# Mutating an antibody Fv against a Cellulosimicrobium DUF6318 protein

The target is a DUF6318 domain-containing protein from Cellulosimicrobium.

Target sequence, possibly a single domain: MERDDAEGAAAAAEYFLELYPYVMATGDTADWEAMSHSQCDTCSDFLEQARTISLRDDVFSGGTVAATVDEPGRYVRDEATGLQPLDLTFEQEPISIVDRDGAEVFSTSMESDTRRVEMGTLDGEWIVVTIGEIPS

Starting Fv, with its heavy chain (HC) and light chain (LC) each numbered sequentially: VH: DVQLQESGPSLVKPSQTLSLTCSVTGDSITSDAWSWIRKFPGNRLEYMGYVFNDLAIFYNPSLKSRISITRDTSKNQYYLDLNSVTTEDTATYYCANYPLEYWGQGTLVTVSA VL: DIVLTQSPATLSVTPGNSVSLSCRASQSVSNKLHWYQQKSHESPRLLIKAATTLESGIPSRFSGSGSGTDFTLSINSVETEDFGMYFCQQSSSTPFTFGGGTKLEIK

Folding the sequences together gives this model.
């Protein structure tokens, strides 16, 4: 693993979220599958959602994500689990989903929020183990 | 055809949490956003919020931090939790898809001591 | 919040006559205005989406018009099954909001 520190984990987490609009729009889930721990419920939901949208021929558009972990070096690996916790802030451009008949079935406005991401490693690569609310 | 069915208690005491389940049949809930709406006595409708996934959730500010909407794609269900209820939360509660095309039958929840 | 004002509050009509129901928004909602019917003890039923698009399965005697802030639902030759409540709803801005309703009743 080239970067096995908090900065490497942060870069991987940011990349994972920034893939969101691509995976949702195309149904190309390969990179998300490779970066998702089997116990990551949020990851599994994203994957299933992307596949379902693709199978129904819905059109997903927008949703560009800009994700950032401020000062990754301040986060310390959890000694008990070995996981690297990170607080990730994201901004997401509006999403639009349109069905095959041209009707809009979902849309959002610009979103901004923060999530706690726990990163682990598998075969020398960073993977996402959990995405959840910030503790406390 | 997509069908939605609300389930849960019809009577809740003040200060408790109102918990409702929407069961969806005829299609998967995974790719869609799902809504909760309530109708007060006097025919006033209030949009409560929606869930699309863990990153895209909306709660009406009028409900502040009292509301939680979650889903379980393995059961094809989504849920409403409304905590710290008062008699002003007495209403008929509906689940619906995000654009409000398909509605459940509605369930009357009375909040009373 | 975007306020939707429906008028009239009650509309009495003899079956066979035509009616128009008004919905006015406190700010522009573009075409993101939808119309619902609700009969006693039933769930709301979508009639018109995006101001003018008739929902599948809805009789062609229903039509919608307008954009921006001023919207109309028209029912040509009202039938007895049309009596009940009618609501407009906007999806331009969260929280989505509903009008106070128009009651369509037999004259």
């Amino acid at each position: 693993m080239e970067r096995d520190d908090a900065e490497g984990a942060a870069a991987a987490a940011e990349y994972f979220l920034e893939l969101y609009p691509y995976v949702m729009a195309t149904g190309d889930t390969a990179d998300w599958e490779a970066m998702s721990h089997s116990q990551c419920d949020t990851c599994s939901d994203f994957l299933e959602q992307a596949r379902t949208i693709s199978l129904r021929d819905d059109v997903f558009s927008g949703g560009t994500v800009a994700a950032t972990v401020d000062e990754p070096g301040r986060y310390v690996r959890d000694e008990a689990t070995g996981l690297q916790p990170l607080d990730l802030t994201f901004e997401q451009e509006p999403i639009s989903i349109v069905d095959r008949d041209g009707a809009e079935v979902f849309s959002t406005s610009m979103e901004s929020d923060t999530r706690r991401v726990e990163m682990g490693t598998l075969d020398g690569e960073w993977i996402v183990v959990t995405i959840g609310e910030i503790p406390s | 055809d997509v069908q939605l069915q609300e389930s849960g208690p019809s009577l809740v005491k003040p200060s408790q949490t109102l918990s409702l389940t929407c069961s969806v049949t005829g299609d998967s809930i995974t790719s869609d956003a799902w809504s909760w709406i309530r109708k007060f006595p006097g025919n006033r409708l209030e949009y409560m919020g929606y869930v699309f996934n863990d990153l895209a959730i909306f709660y009406n500010p009028s409900l502040k931090s009292r509301i939680s909407i979650t889903r379980d794609t393995s059961k094809n269900q989504y849920y409403l939790d409304l905590n710290s209820v008062t008699t002003e939360d007495t209403a008929t509660y509906y689940c619906a898809n995000y654009p409000l095309e398909y509605w459940g039958q509605g369930t009357l929840v009375t909040v009373s001591a | 919040d975007i306020v939707l004002t429906q008028s009239p509050a009650t509309l009495s009509v003899t079956p066979g006559n035509s009616v128009s129901l008004s919905c006015r928004a406190s700010q522009s909602v573009s075409n993101k205005l939808h119309w619902y019917q609700q009969k006693s003890h039933e769930s709301p039923r979508l009639l018109i989406k995006a101001a003018t698009t008739l929902e599948s399965g809805i009789p062609s005697r229903f039509s919608g018009s307008g954009s921006g802030t001023d919207f109309t639902l028209s029912i040509n030759s009202v039938e007895t099954e049309d009596f009940g409540m009618y609501f407009c709803q906007q999806s331009s801005s969260t929280p989505f909001t509903f009008g106070g309703g128009t009651k369509l009743e037999i004259k």

Every structure and binding effect here is a computer prediction, not a measurement.

## 1. HC F52R and HC L55Y

How does a mutant with HC F52R and HC L55Y stack up against the starting sequence? Its predicted binding falls far behind, so the start remains the parent sequence.

Both positions lie in CDR-H2. HC F52 rests against target M24, Q49, I97 and F106, while HC L55 nestles among target Y20, F46 and F90. A charged arginine and a bulkier tyrosine plausibly suit these largely hydrophobic surfaces poorly. However, the mutant cannot be placed reliably on the target, and we cannot tell which mutation is responsible.

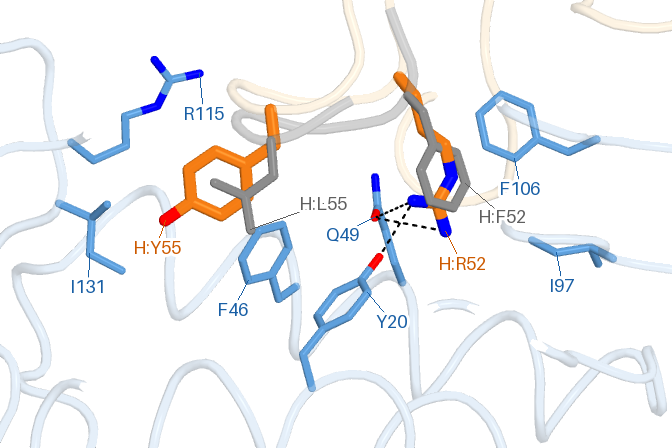
HC F52R and HC L55Y, with old side chains in gray, new ones in orange, and target residues including Y20, F46, Q49 and F106 in blue. Throughout, dashed lines are the polar contacts of just the one model drawn; a bond that most other predictions lack is treated as absent in the text.

## 2. HC A56N

How would binding shift if the antibody took on HC A56N? It is predicted to strengthen, and the mutation joins the parent sequence.

This CDR-H2 alanine only grazes target F106. Asparagine lies against target Y20 and hydrogen bonds to Y20 and Q92, so the gain probably comes from its amide reaching polar partners that a methyl group cannot use. The HC L55 backbone also gains a hydrogen bond to target R115. In exchange, HC N53 and HC L55 lose contact with target F46, and HC T73 loses its hydrogen bond to target D45.

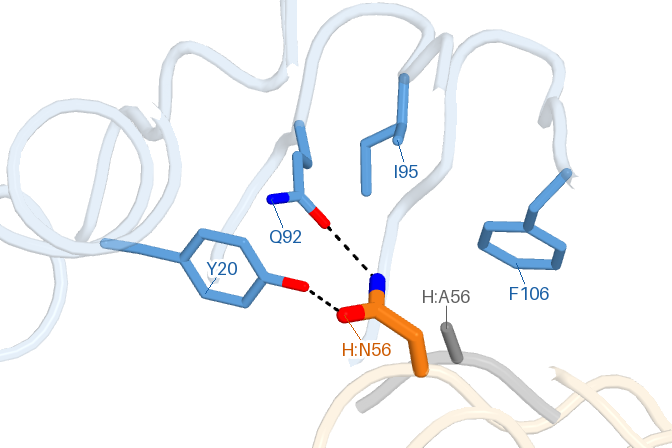
HC A56N with target Y20, Q92, I95 and F106.

## 3. HC L55G

Is HC L55G likely to hurt the interaction? Yes, it is predicted to hurt badly, and we keep the parent sequence.

HC L55 now sits against target L17, Y20 and T42. Glycine removes that side chain and makes the backbone more flexible, which could both empty a hydrophobic site and loosen CDR-H2. That remains an inference, since no dependable bound structure emerges for the mutant.

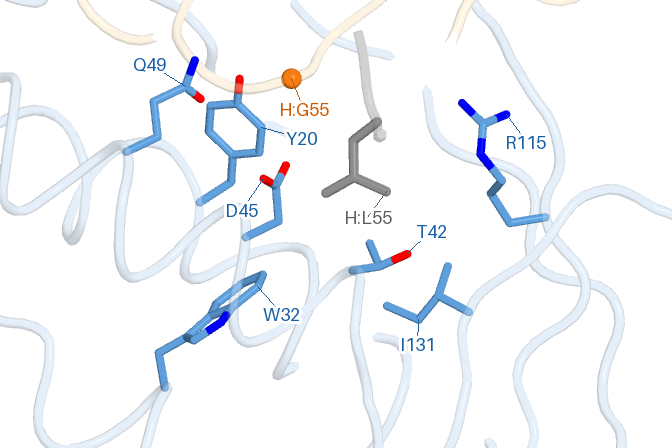
HC L55G laid onto the pose of the parent sequence, with target residues including Y20, T42 and R115.

## 4. HC S31A

Suppose HC S31A were present: would the antibody become a poorer binder? No, it is predicted to be a better one, and the parent sequence now carries this mutation alongside HC A56N.

In CDR-H1, the serine touches target T52 and hydrogen bonds to target R56. Alanine keeps the first contact and gives up the second, so the contacts alone do not explain the gain. Perhaps the hydrogen bond does not repay the cost of stripping water from the hydroxyl.

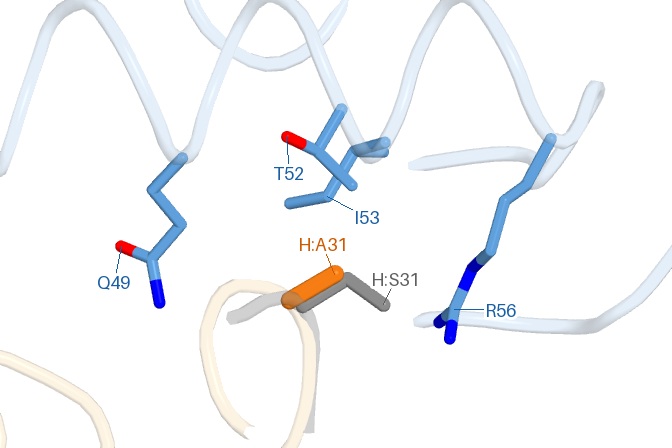
HC S31A with target Q49, T52, I53 and R56.

## 5. LC T94M

How does LC T94M compare with the parent sequence? The two are roughly level in predicted binding, and the mutation is not kept.

This CDR-L3 threonine just brushes target S109, and methionine finds no lasting partner. HC A31 picks up a contact with target I53, without evident benefit. A longer hydrophobic side chain seems to offer little when it has no surface to settle on.

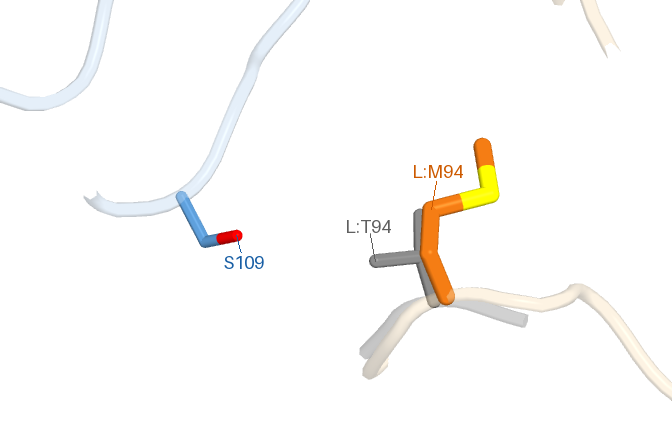
LC T94M with target S109.

## 6. HC L55I

What would happen to binding with HC L55I? It is predicted to stay much the same, so leucine remains.

Leucine in the parent sequence contacts target L17 and Y20. Isoleucine keeps these, preserves the backbone hydrogen bond to target R115, and also reaches target F46 and F90. The side chains are equal in size and similarly hydrophobic, so either probably fills the site adequately. Touching more residues need not improve the prediction.

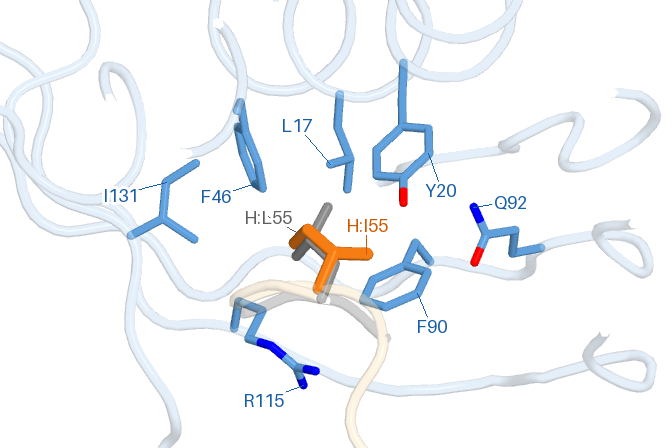
HC L55I with target residues including L17, Y20, F46, F90 and R115.

## 7. HC D32T and LC S30G

Should we expect HC D32T with LC S30G to harm the interaction? No, modelled binding is about the same, and neither mutation is carried forward.

HC D32 in CDR-H1 forms a salt bridge with target R56. Threonine leans on target V105 instead, while HC D27 takes over the bridge and HC A31 gains contact with target I53. That handover may explain why the lost charge is tolerated. LC position 30, in CDR-L1, makes no persistent target contact as either serine or glycine.

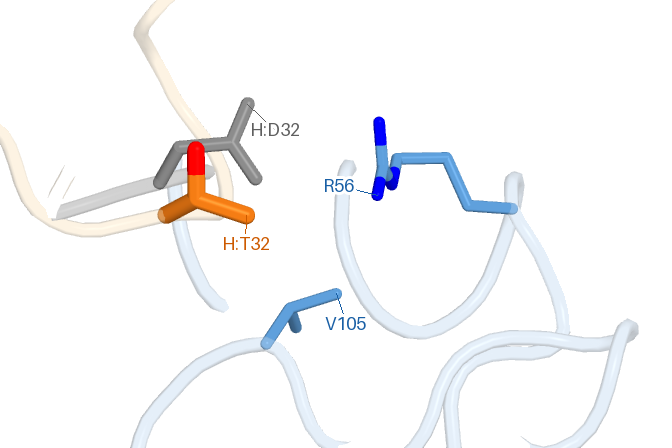
HC D32T with target R56 and V105.

## 8. HC D54E

With HC D54E in place, would we have a poorer binder? No, it is predicted to be about as good as before, and the parent sequence stands.

This CDR-H2 aspartate touches and hydrogen bonds to target T42, but lies near the negative charge of target D45. The longer glutamate lies along target T42, F46, I131 and G132 and hydrogen bonds to the backbone of target E133. HC I57 and HC Y59 also engage that residue. Yet target E133 is itself acidic, so trading one repulsion for another may limit the benefit of the extra packing.

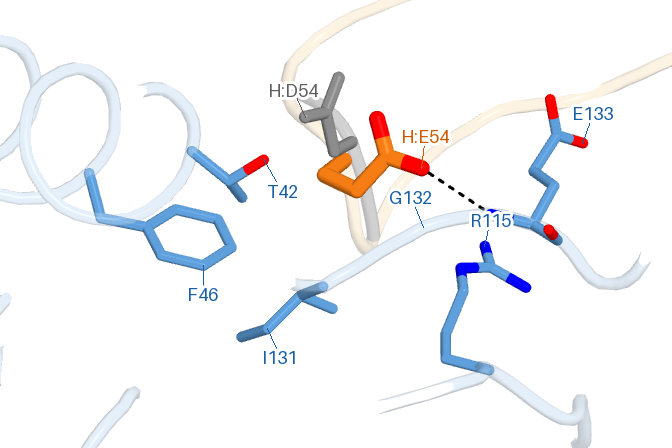
HC D54E with target T42, F46, R115, I131, G132 and E133.

## 9. HC D32S and HC N53R

Where does a mutant with HC D32S and HC N53R stand against the parent sequence? It is far behind in predicted binding and is discarded.

The mutations remove the aspartate that pairs with target R56 and the CDR-H2 amide that hydrogen bonds to target Y20 and Q49. The new contacts are unknown because the mutant has no trustworthy placement. Since mutant 7 tolerates losing HC D32, the long, charged arginine is the likelier culprit, though this pair cannot establish that.

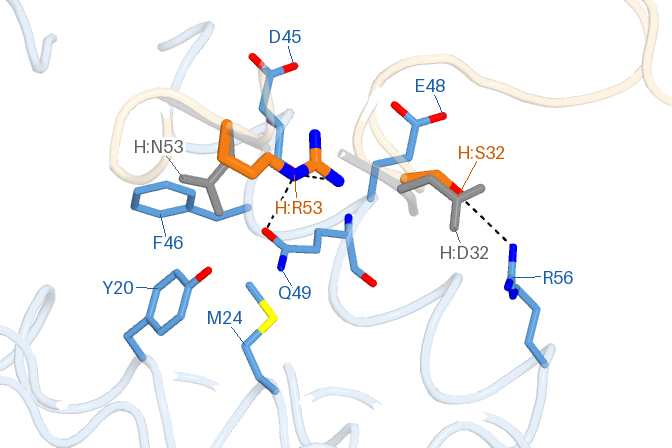
HC D32S and HC N53R with target residues including Y20, F46, Q49 and R56.

## 10. HC L55A

How would binding respond to HC L55A? It is predicted to weaken, so we retain leucine.

Alanine touches target F46 but loses target L17 and Y20, along with the backbone hydrogen bond to target R115. A new contact between HC A31 and target I53 does not make up the difference. The series suggests that this site rewards aliphatic bulk: isoleucine matches leucine, alanine fares worse, and glycine fares far worse.

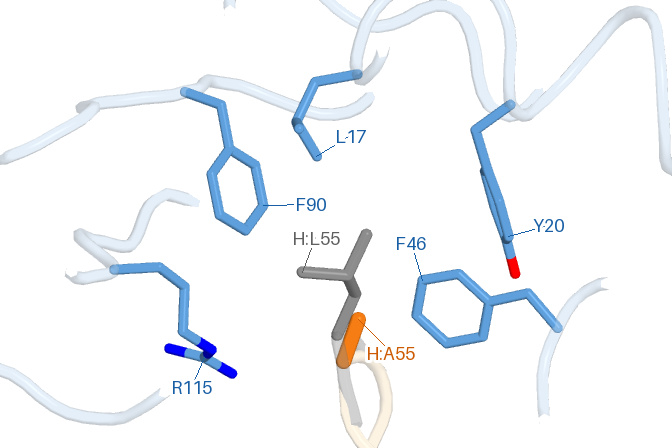
HC L55A with target L17, Y20, F46, F90 and R115.

## 11. HC D32V and HC Y50M

Are HC D32V and HC Y50M together likely to damage the interaction? Yes, the predicted loss is large, and both are left behind.

Valine replaces the salt bridge to target R56 with packing against target T52 and a backbone hydrogen bond to target Q49. Methionine in CDR-H2 still touches target F106, but lacks the tyrosine's aromatic ring.

The whole antibody also shifts. HC F58 meets target T108 and E111, and LC K32 presses against target E104. Meanwhile, HC A31 leaves target T52, and HC T30 and HC T73 lose hydrogen bonds to target Q49 and E48, respectively. Disturbing the fit along this helix may be the cost, and either mutation could contribute.

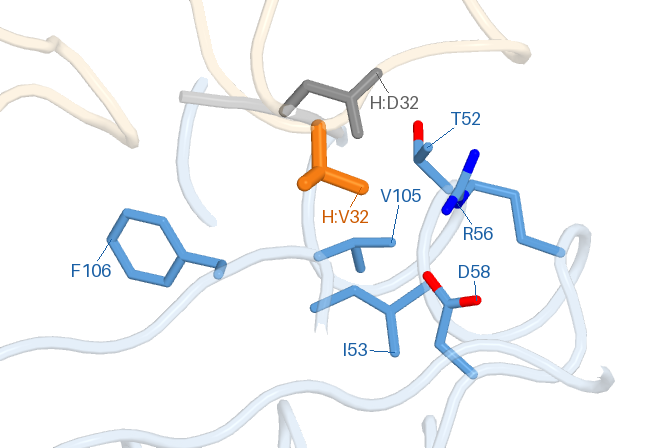
HC D32V with target residues including T52, R56, V105 and F106.

## 12. HC A33L

Suppose we introduce HC A33L: is the result a poorer binder? Yes, it is predicted to be far poorer, so alanine stays.

Both side chains contact target F106 from CDR-H1. With leucine, however, HC Y50 loses its own contact with that ring, and HC Y98 in CDR-H3 loses its hydrogen bond to the target S107 backbone. The larger residue probably crowds a spot where alanine leaves room for its neighbours.

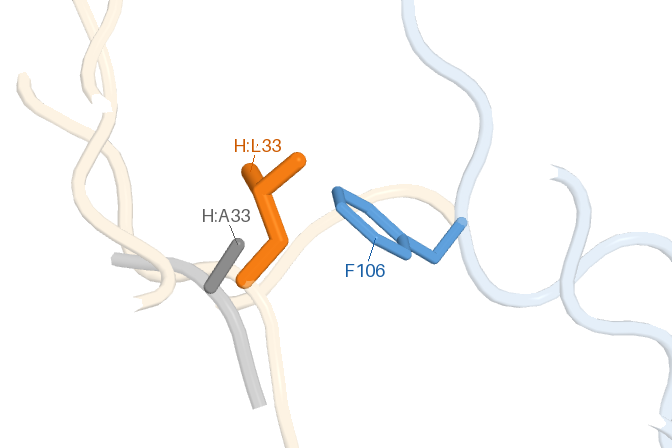
HC A33L with target F106.

## 13. HC A33Y and HC D54N

How does HC A33Y with HC D54N measure up to the parent sequence? It trails far behind in predicted binding, and neither mutation is adopted.

Tyrosine puts a large ring where alanine meets target F106, while asparagine neutralizes the aspartate beside target T42 and D45. The modelled complex is too uncertain to show new contacts. Crowding at HC position 33 would agree with mutant 12, but the effect of HC D54N alone remains unknown.

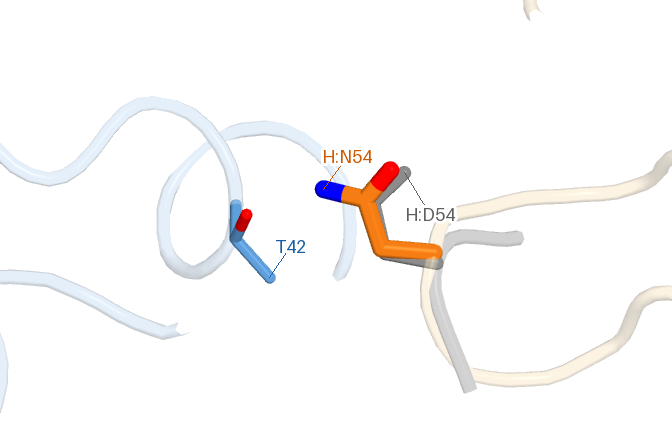
HC D54N laid onto the pose of the parent sequence, with target T42.

## 14. HC D54I and HC P99N

How would binding change if the antibody took on HC D54I and HC P99N? It is predicted to strengthen, and both enter the parent sequence.

Isoleucine gives up the hydrogen bond to target T42 but removes the repulsion with target D45. It fits against target T42, F46, I131 and G132 and keeps the backbone hydrogen bond to target R115. In CDR-H3, proline only skims target V105, whereas asparagine hydrogen bonds to the target E104 backbone. Elsewhere, HC N56 gains contact with target F106, and HC I57 and HC Y59 engage target E133.

Glutamate covers the same patch in mutant 8 without a gain, so filling it with an uncharged side chain may matter. The new CDR-H3 bond could matter too, and the credit belongs to the pair.

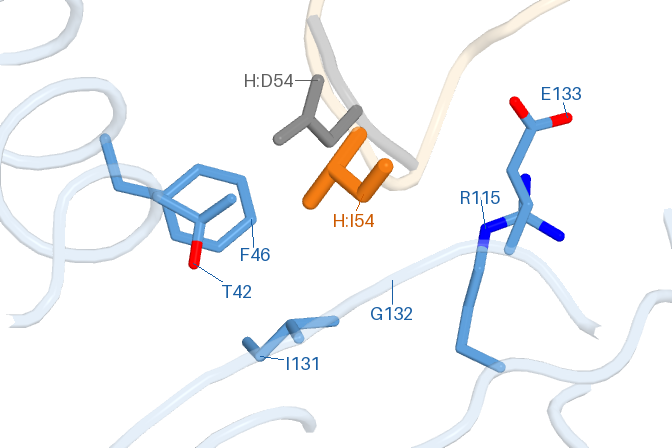
HC D54I with target T42, F46, R115, I131, G132 and E133.

## What this target wants from a binder

The best design combines HC S31A, D54I, A56N and P99N with an unchanged LC, and it is predicted to bind far better than the start.

Final sequence: VH: DVQLQESGPSLVKPSQTLSLTCSVTGDSITADAWSWIRKFPGNRLEYMGYVFNILNIFYNPSLKSRISITRDTSKNQYYLDLNSVTTEDTATYYCANYNLEYWGQGTLVTVSA VL: DIVLTQSPATLSVTPGNSVSLSCRASQSVSNKLHWYQQKSHESPRLLIKAATTLESGIPSRFSGSGSGTDFTLSINSVETEDFGMYFCQQSSSTPFTFGGGTKLEIK

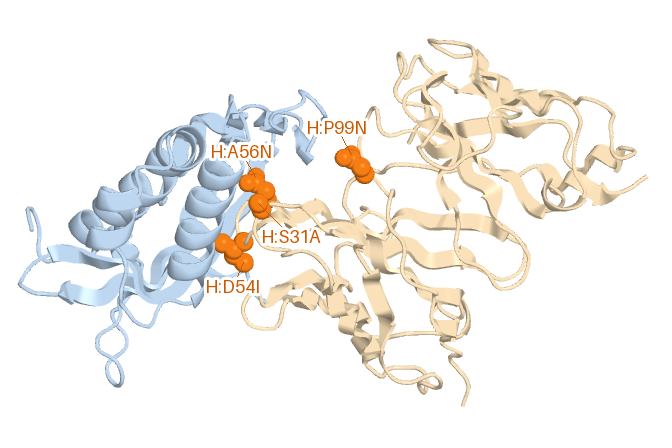
The final complex, with the target in pale blue, the antibody in pale orange, and side chains that differ from the start as orange spheres.

The HC carries this confidently modelled interface, with CDR-H2 at its centre. The predictions favor leucine or isoleucine at HC 55, against target L17, Y20, F46 and F90, and asparagine at HC 56, bonding to target Y20 and Q92. They also favor hydrophobic HC I54 together with polar HC N99. The best design retains aromatic HC F52 against target I97 and F106, HC Y50 against target F106, and the HC N53 amide bonded to target Y20 and Q49, although none of these is tested alone.

In CDR-H1, the predictions favor small side chains: alanine at HC 31 against target T52, and alanine at HC 33, where HC Y50 and HC Y98 also gather around target F106. An acidic partner for target R56 may help, but it apparently need not be HC D32.

The clearest things to avoid, according to the predictions, are shrinking HC 55 and enlarging HC 33. Arginine at HC 52 or 53 and the HC D32V and Y50M combination also look unfavorable, though that evidence comes only from double mutants.